Biochemist: The target is a PemK/MazF family toxin from Terriglobia, part of a type II toxin-antitoxin system, and the binder is a nanobody.

Target sequence: MTSPQRGEIWYTKLPTDPPEKGKRPVVIVSVNARNNHPRADTVLVVPLSTSVYKSEVPTHVLLESGQTGLRERSVAKAEDVSAIRKSYLDPARERLRMLSSSQVCELARKVELAMGCLP

Starting nanobody: EVQLVESGGGLVQPGGSLRLSCAASGRTDDIYAMAWFRQAPGQEREFVAGIRWNGGDTLYADSVRGRFTNSRDNSKNTLYLQMNSLRAEDTAVYYCAATLYAIPLGFSDPSKWDYWGQGTLVTVSS

Predicted starting complex, target first:
């Protein structure tokens, strides 16, 4: 039934992950017109990491377990935005929450920050 | 906590139409999806139609596709089911359901839905 929807958390292996690393949670950030389009092969994702350190990285967005439904706090690493084939995404087995449109828009602004288009 | 209140059930002749409403209150900003299920006597609850609240896309059971239309009122947190060309086999108690959690698989599975209304009876009889 379902293609990945904007704000949902799915699992995938990133191309840059070490071969031994398992699949990791990612947030779908592409618009649903793309996500649902039968000819669009990929979606845009931002990965989540549990490596939440004291240092504040300007392109990271902190997400509490209550916002995601994941067991631990996570950081969304907007600088690692990636295009991933829809077929490489696994649905979450646990009960996870969808990020709001405003949360996804915050991630999009952090992607823009990572690309350096602001004067 | 989400509260759901259905209305609009009743008695109708075959070929007739009814419009069901489900008003949501409480934590409505957190709703991921809403759906209609139905249960005839002696049967399991059956998925009828569902909608992802933020994405707006709808899914229909094959038995109702083309006859029933799901829709929502953005300003009232209300889900509607327009039922046309009603048949005797559509007779059931219709339940509104909601969840705060994503359902990437198993949208038609009643166990994925956390909040339920009281139900509204639809009887299709000549």
């Amino acid at each position: 039934m379902t293609s990945p929807q904007r704000g949902e958390i799915w699992y995938t292996k990133l191309p840059t992950d070490p071969p031994e690393k398992g699949k990791r949670p990612v947030v779908i950030v592409s618009v649903n017109a793309r996500n649902n389009h039968p000819r669009a092969d990929t979606v845009l994702v931002v990965p989540l990491s549990t490596s939440v350190y004291k240092s504040e990285v300007p392109t990271h967005v902190l997400l509490e377990s209550g916002q995601t439904g994941l067991r631990e706090r996570s950081v969304a690493k907007a600088e690692d935005v990636s295009a991933i084939r829809k077929s490489y995404l696994d649905p979450a087995r646990e009960r996870l929450r969808m990020l709001s449109s405003s949360q996804v828009c915050e991630l999009a602004r952090k992607v823009e920050l990572a690309m350096g288009c602001l004067p | 906590e989400v509260q759901l209140v259905e209305s609009g059930g009743g008695l109708v002749q075959p070929g007739g139409s009814l419009r069901l409403s489900c008003a949501a209150s409480g934590r409505t900003d957190d709703i991921y999806a809403m759906a209609w299920f139905r249960q005839a006597p002696g049967q399991e609850r059956e998925f009828v139609a569902g909608i992802r609240w933020n994405g707006g896309d709808t899914l229909y059971a094959d038995s109702v596709r083309g006859r029933f239309t799901n829709s929502r009122d953005n300003s009232k947190n209300t889900l509607y089911l327009q039922m046309n060309s009603l048949r005797a086999e559509d007779t059931a108690v219709y339940y509104c359901a909601a969840t705060l959690y994503a359902i990437p698989l198993g949208f038609s599975d009643p166990s994925k839905w956390d909040y339920w209304g009281q139900g509204t009876l639809v009887t299709v009889s000549s």

Where is the site?

Structural biologist: It spans the target's N-terminus, a short strand at E8 to W10, and a loop from P91 to M98. Numbering is sequential along each chain, not by an antibody scheme. All structures and effects here are predicted, with no binding measurements behind them.

Biochemist: What do the nanobody mutations D30W, A102Y and F107M do?

Structural biologist: D30 in CDR1 forms a salt bridge with target R97. In CDR3, A102 hydrogen-bonds backbone to backbone with target L96, and F107 rests on target M1. Predicted affinity falls sharply. No reliable pose emerges; losing the salt bridge or crowding the backbone pairing could be responsible.

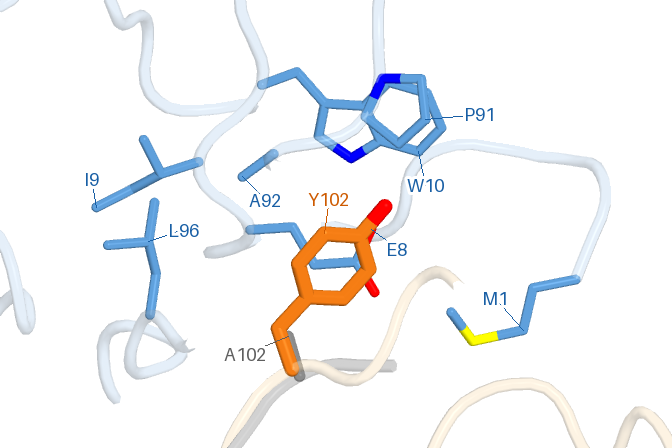
A102Y near target E8, W10 and L96, with the old side chain gray, the new one orange and target residues blue. Dashes in these pictures mark polar contacts in a single prediction; only those that persist from model to model count as bonds in the text.

Biochemist: And R27Q, Y32F, R52K and L100I?

Structural biologist: R27 lies near the like-charged target R97, which L100 grazes. Y32 hydrogen-bonds to target E8 and touches M98, while R52 in CDR2 lies against target T2 and Q5. This mutant is a much poorer predicted binder. Its placement is uncertain. Phenylalanine lacks the hydroxyl to bond with E8, one possible cause among several.

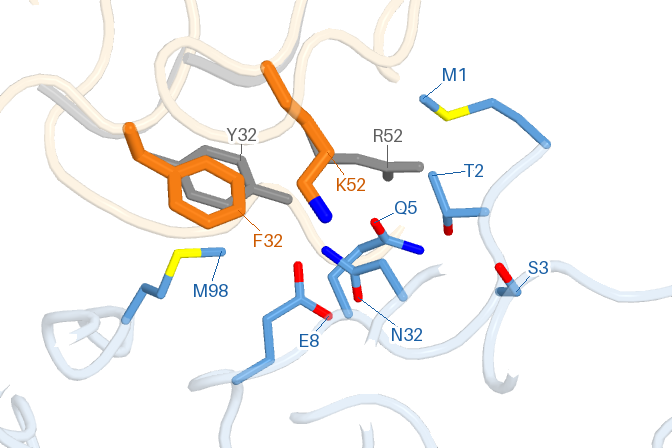
R52K and Y32F, overlaid on the starting pose, near target T2, Q5, E8 and M98.

Biochemist: What about D30L, R52P, L105S and S111G?

Structural biologist: Besides the D30 and R52 contacts, L105 leans on target P91 and S111 brushes target R95. The set is predicted to destabilize the complex greatly. The nanobody finds no convincing position, perhaps because leucine cannot pair with R97 and proline may distort CDR2.

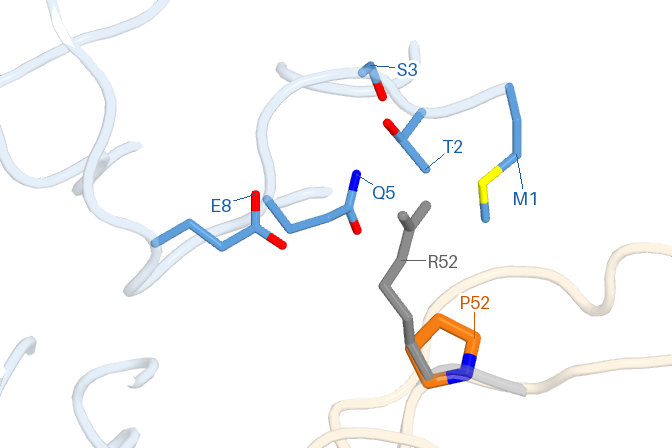
R52P, overlaid on the starting pose, near target M1, T2 and Q5.

Biochemist: P104R alone?

Structural biologist: P104 in CDR3 sits against target W10 and P91, and its backbone hydrogen-bonds to T2. Predicted affinity rises, making this the working design. Arginine keeps the W10 and P91 packing and trades the T2 bond for bonds to the backbone of target I9 and R93, probably thanks to its reach. Nanobody K112 gains a salt bridge with target E94 and L100 settles onto R97, though L59 leaves M1.

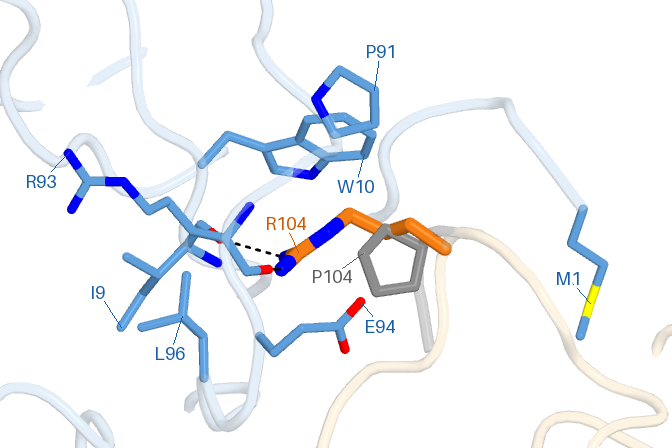
P104R with target I9, W10, P91 and R93.

Biochemist: What does L100N do on that background?

Structural biologist: L100 now lies along target R97 and bonds to it through the backbone. Predicted affinity decreases steeply. No pose is dependable. In this setting, a smaller polar side chain may give R97 too little support.

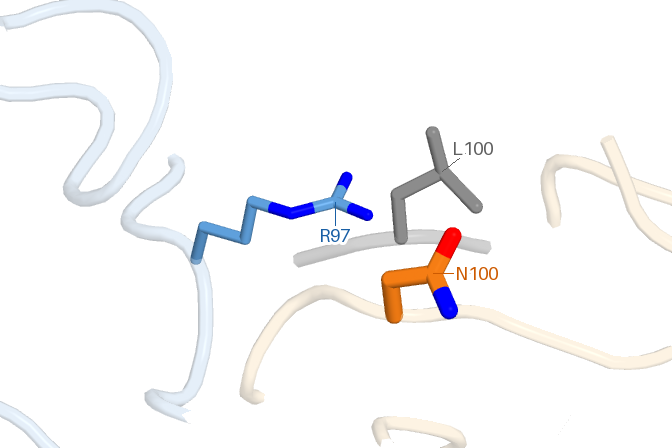
L100N beside target R97.

Biochemist: And F107W?

Structural biologist: F107 covers target M1. The mutation is predicted to destabilize the complex severely. There is no trustworthy model to inspect, though the larger ring may fit poorly in this version of CDR3.

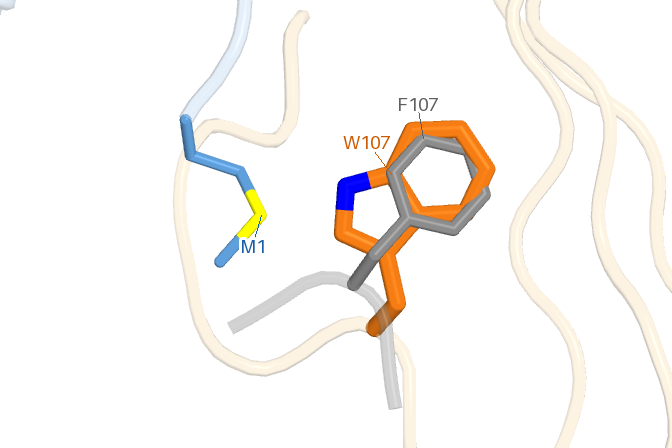
F107W beside target M1.

Biochemist: How about G55S, D57S, R104I and S108G?

Structural biologist: G55 and S108 have no lasting target contact, D57 skims target M1, and R104 bonds to the I9 and R93 backbone. The mutant is a poorer predicted binder. I104 still meets W10 and P91, but its side chain cannot hydrogen-bond, which may explain the decline. The bridge to E94 also goes, although nanobody T99 and K112 gain bonds to target R95.

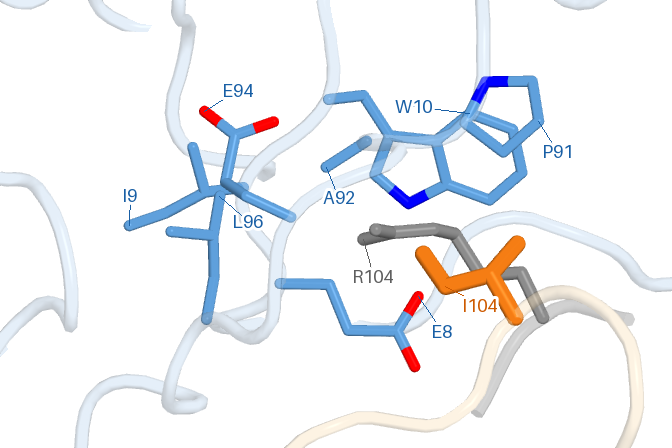
R104I with target I9, W10 and P91.

Biochemist: What happens with L100N, R104Y and F107W together?

Structural biologist: The old residues contact target R97, the patch around W10, and M1, respectively. Predicted affinity increases, and this becomes the working design. Y104 bonds to the I9 backbone and packs against I9, W10, P91 and A92. W107 covers M1, while N100 hardly reaches R97. T99 and K112 bond to R95, the E94 bridge goes, and nanobody R27 is no longer near R97.

L100N and F107W were each very unfavorable alone, so context matters. Tyrosine may reseat the loop in a way that accommodates them, but no mutant isolates it.

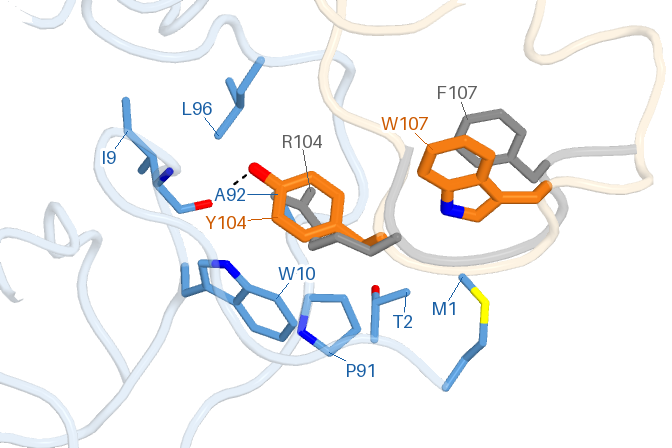
R104Y and F107W with target M1, I9, W10, P91 and A92.

Biochemist: What about S108E?

Structural biologist: S108 in CDR3 makes no persistent contact with the target. Predicted affinity is essentially unchanged, so the working design stays. Glutamate finds no partner either, and probably faces solvent.

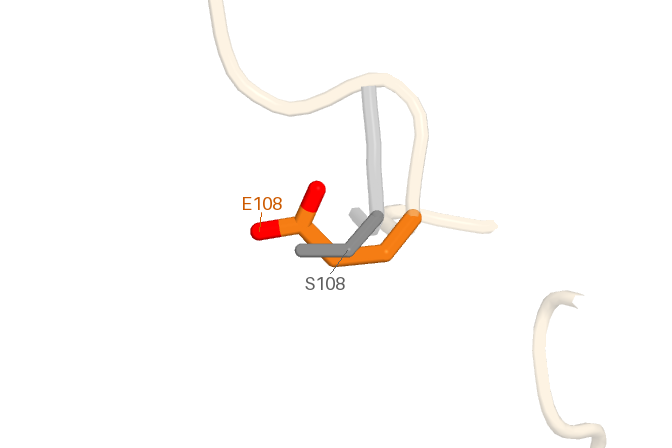
S108E, with no target residue close enough to draw.

Biochemist: And T99D, A102V and Y104W?

Structural biologist: T99 bonds to target R95, A102 to the L96 backbone, and Y104 to the I9 backbone. Predicted affinity falls a long way. The binding mode is unresolved. Tryptophan may not fit where tyrosine does, but the other mutations could equally be responsible.

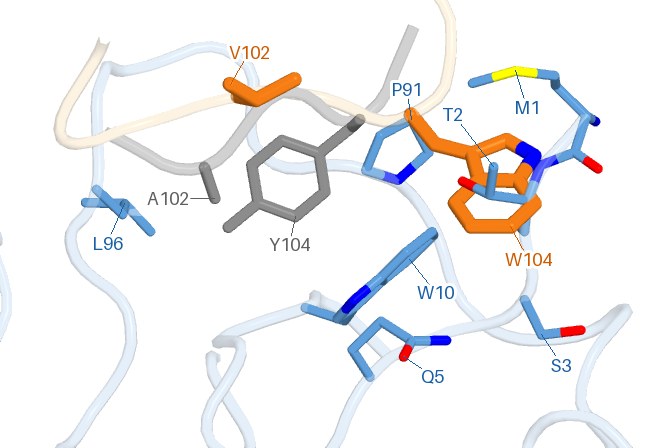
Y104W and A102V, overlaid on the working design's pose, near target W10, P91 and L96.

Biochemist: L105G with S108E and D109K?

Structural biologist: Only L105 touches the target, at P91. The mutant is about as good a predicted binder as the working design and is not carried forward. None of the new residues holds a contact, suggesting that leucine is dispensable here, perhaps because Y104 also covers P91.

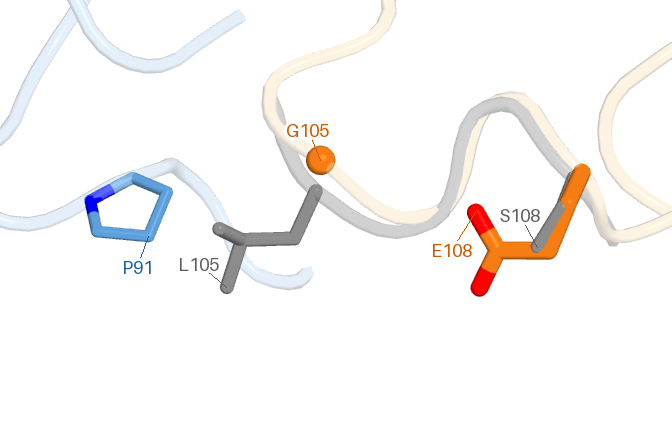
L105G and S108E, with target P91.

Biochemist: What do Y32W, R52L, Y104I and D114W do?

Structural biologist: Y32 bonds to target E8, R52 rests on Q5, Y104 bonds to I9, and D114 forms a salt bridge with R95. Together they are predicted to destabilize the complex heavily. No credible pose remains, plausibly because several polar contacts are disrupted at once.

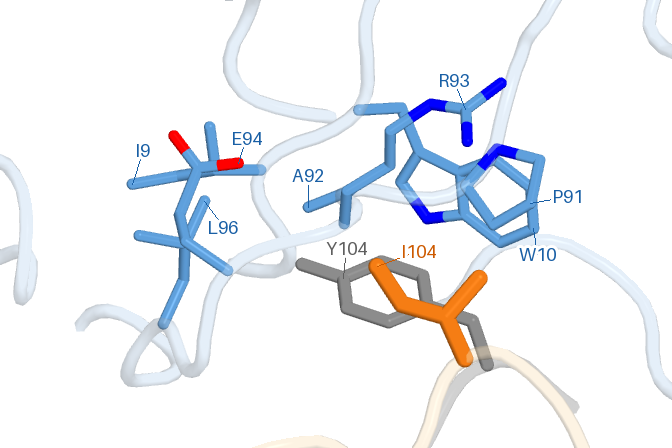
Y104I, overlaid on the working design's pose, near target I9, W10, P91 and A92.

Biochemist: How about D30H, N54L and K112R?

Structural biologist: D30 pairs with target R97, N54 just reaches M98, and K112 has a backbone bond to R95. The result is a far poorer predicted binder. H30 and R112 only graze their partners, and L54 has none. Histidine lacks aspartate's negative charge, so the missing salt bridge is a likely contributor, alongside the lost R95 bond.

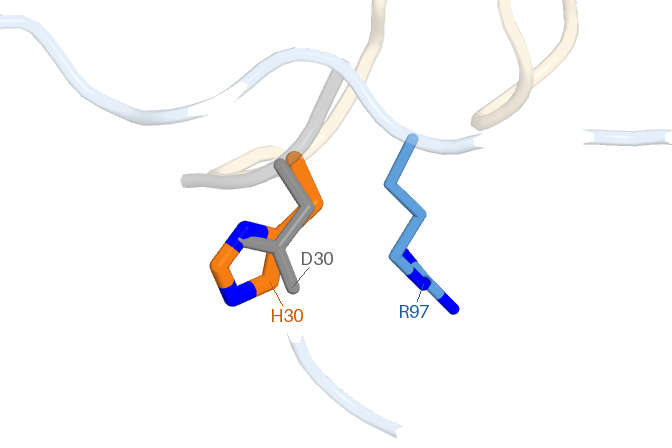
D30H beside target R97.

Biochemist: And G55S, A102V, S108E and D109K?

Structural biologist: Of these, only A102 engages the target, through its backbone bond with L96. The combination is predicted to stabilize the complex and becomes the working design. V102 keeps that bond and adds packing against target E8, R97 and M98. S55 brushes Q5, while E108 and K109 stay clear. Valine plausibly fills space that alanine leaves empty, though it is never tested alone and also appears in the unfavorable mutant with T99D and Y104W.

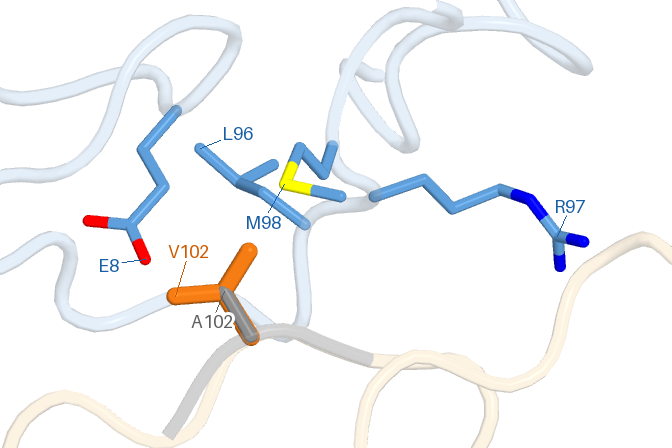
A102V with target E8, L96, R97 and M98.

Biochemist: What about N100D, V102P, Y104W and K112R?

Structural biologist: N100 lightly touches target R97, while V102, Y104 and K112 hydrogen-bond to L96, I9 and R95. Predicted affinity decreases drastically. The pose cannot be trusted. Proline has no backbone NH to donate and may disrupt the L96 pairing, though the other mutations could contribute.

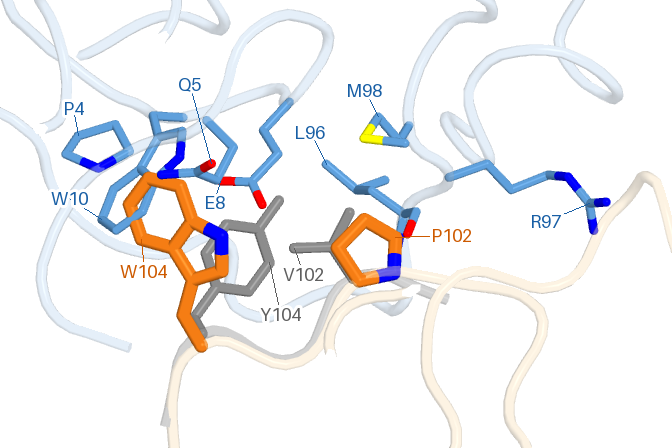
Y104W and V102P, overlaid on the working design's pose, near target E8, W10, L96 and R97.

Biochemist: Which design comes out best overall?

Structural biologist: The one carrying G55S, L100N, A102V, P104Y, F107W, S108E and D109K. It is a far better predicted binder than the start, with a confidently modelled interface.

Final nanobody: EVQLVESGGGLVQPGGSLRLSCAASGRTDDIYAMAWFRQAPGQEREFVAGIRWNSGDTLYADSVRGRFTNSRDNSKNTLYLQMNSLRAEDTAVYYCAATNYVIYLGWEKPSKWDYWGQGTLVTVSS

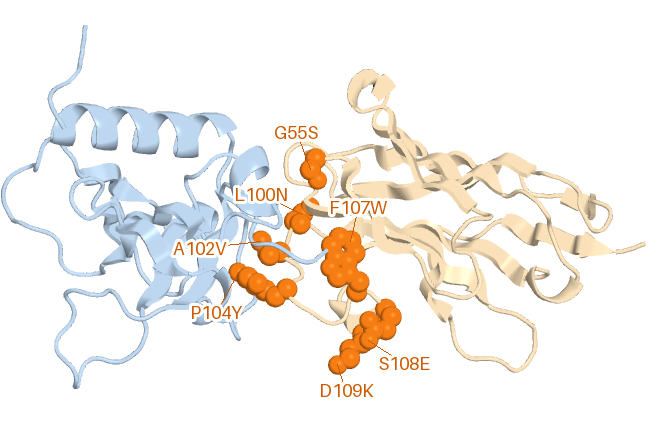
The final complex, with the target pale blue, the nanobody pale orange and side chains that differ from the start as orange spheres.

Biochemist: So what does this target want from a binder?

Structural biologist: The predictions favor a CDR3 that follows the target's R95 to M98 stretch. That means Y101 lying along it, a compact hydrophobic residue such as valine at 102 pairing its backbone with L96, and T99 and K112 bonding to R95. Position 104 does best with a side chain that both packs on W10 and P91 and hydrogen-bonds to the I9 backbone, as tyrosine and arginine do.

Around that core, they favor acidic D30 and D114 opposite target R97 and R95, Y32 bonding to E8, and R52 and an aromatic 107 against the N-terminus. Most of this evidence comes from grouped mutations. Nanobody positions 105, 108 and 109 look tolerant, while 100 and 107 depend on their surroundings. The predictions argue against removing the salt bridges or Y32's hydroxyl, placing tyrosine or proline at 102, or using isoleucine or tryptophan at 104.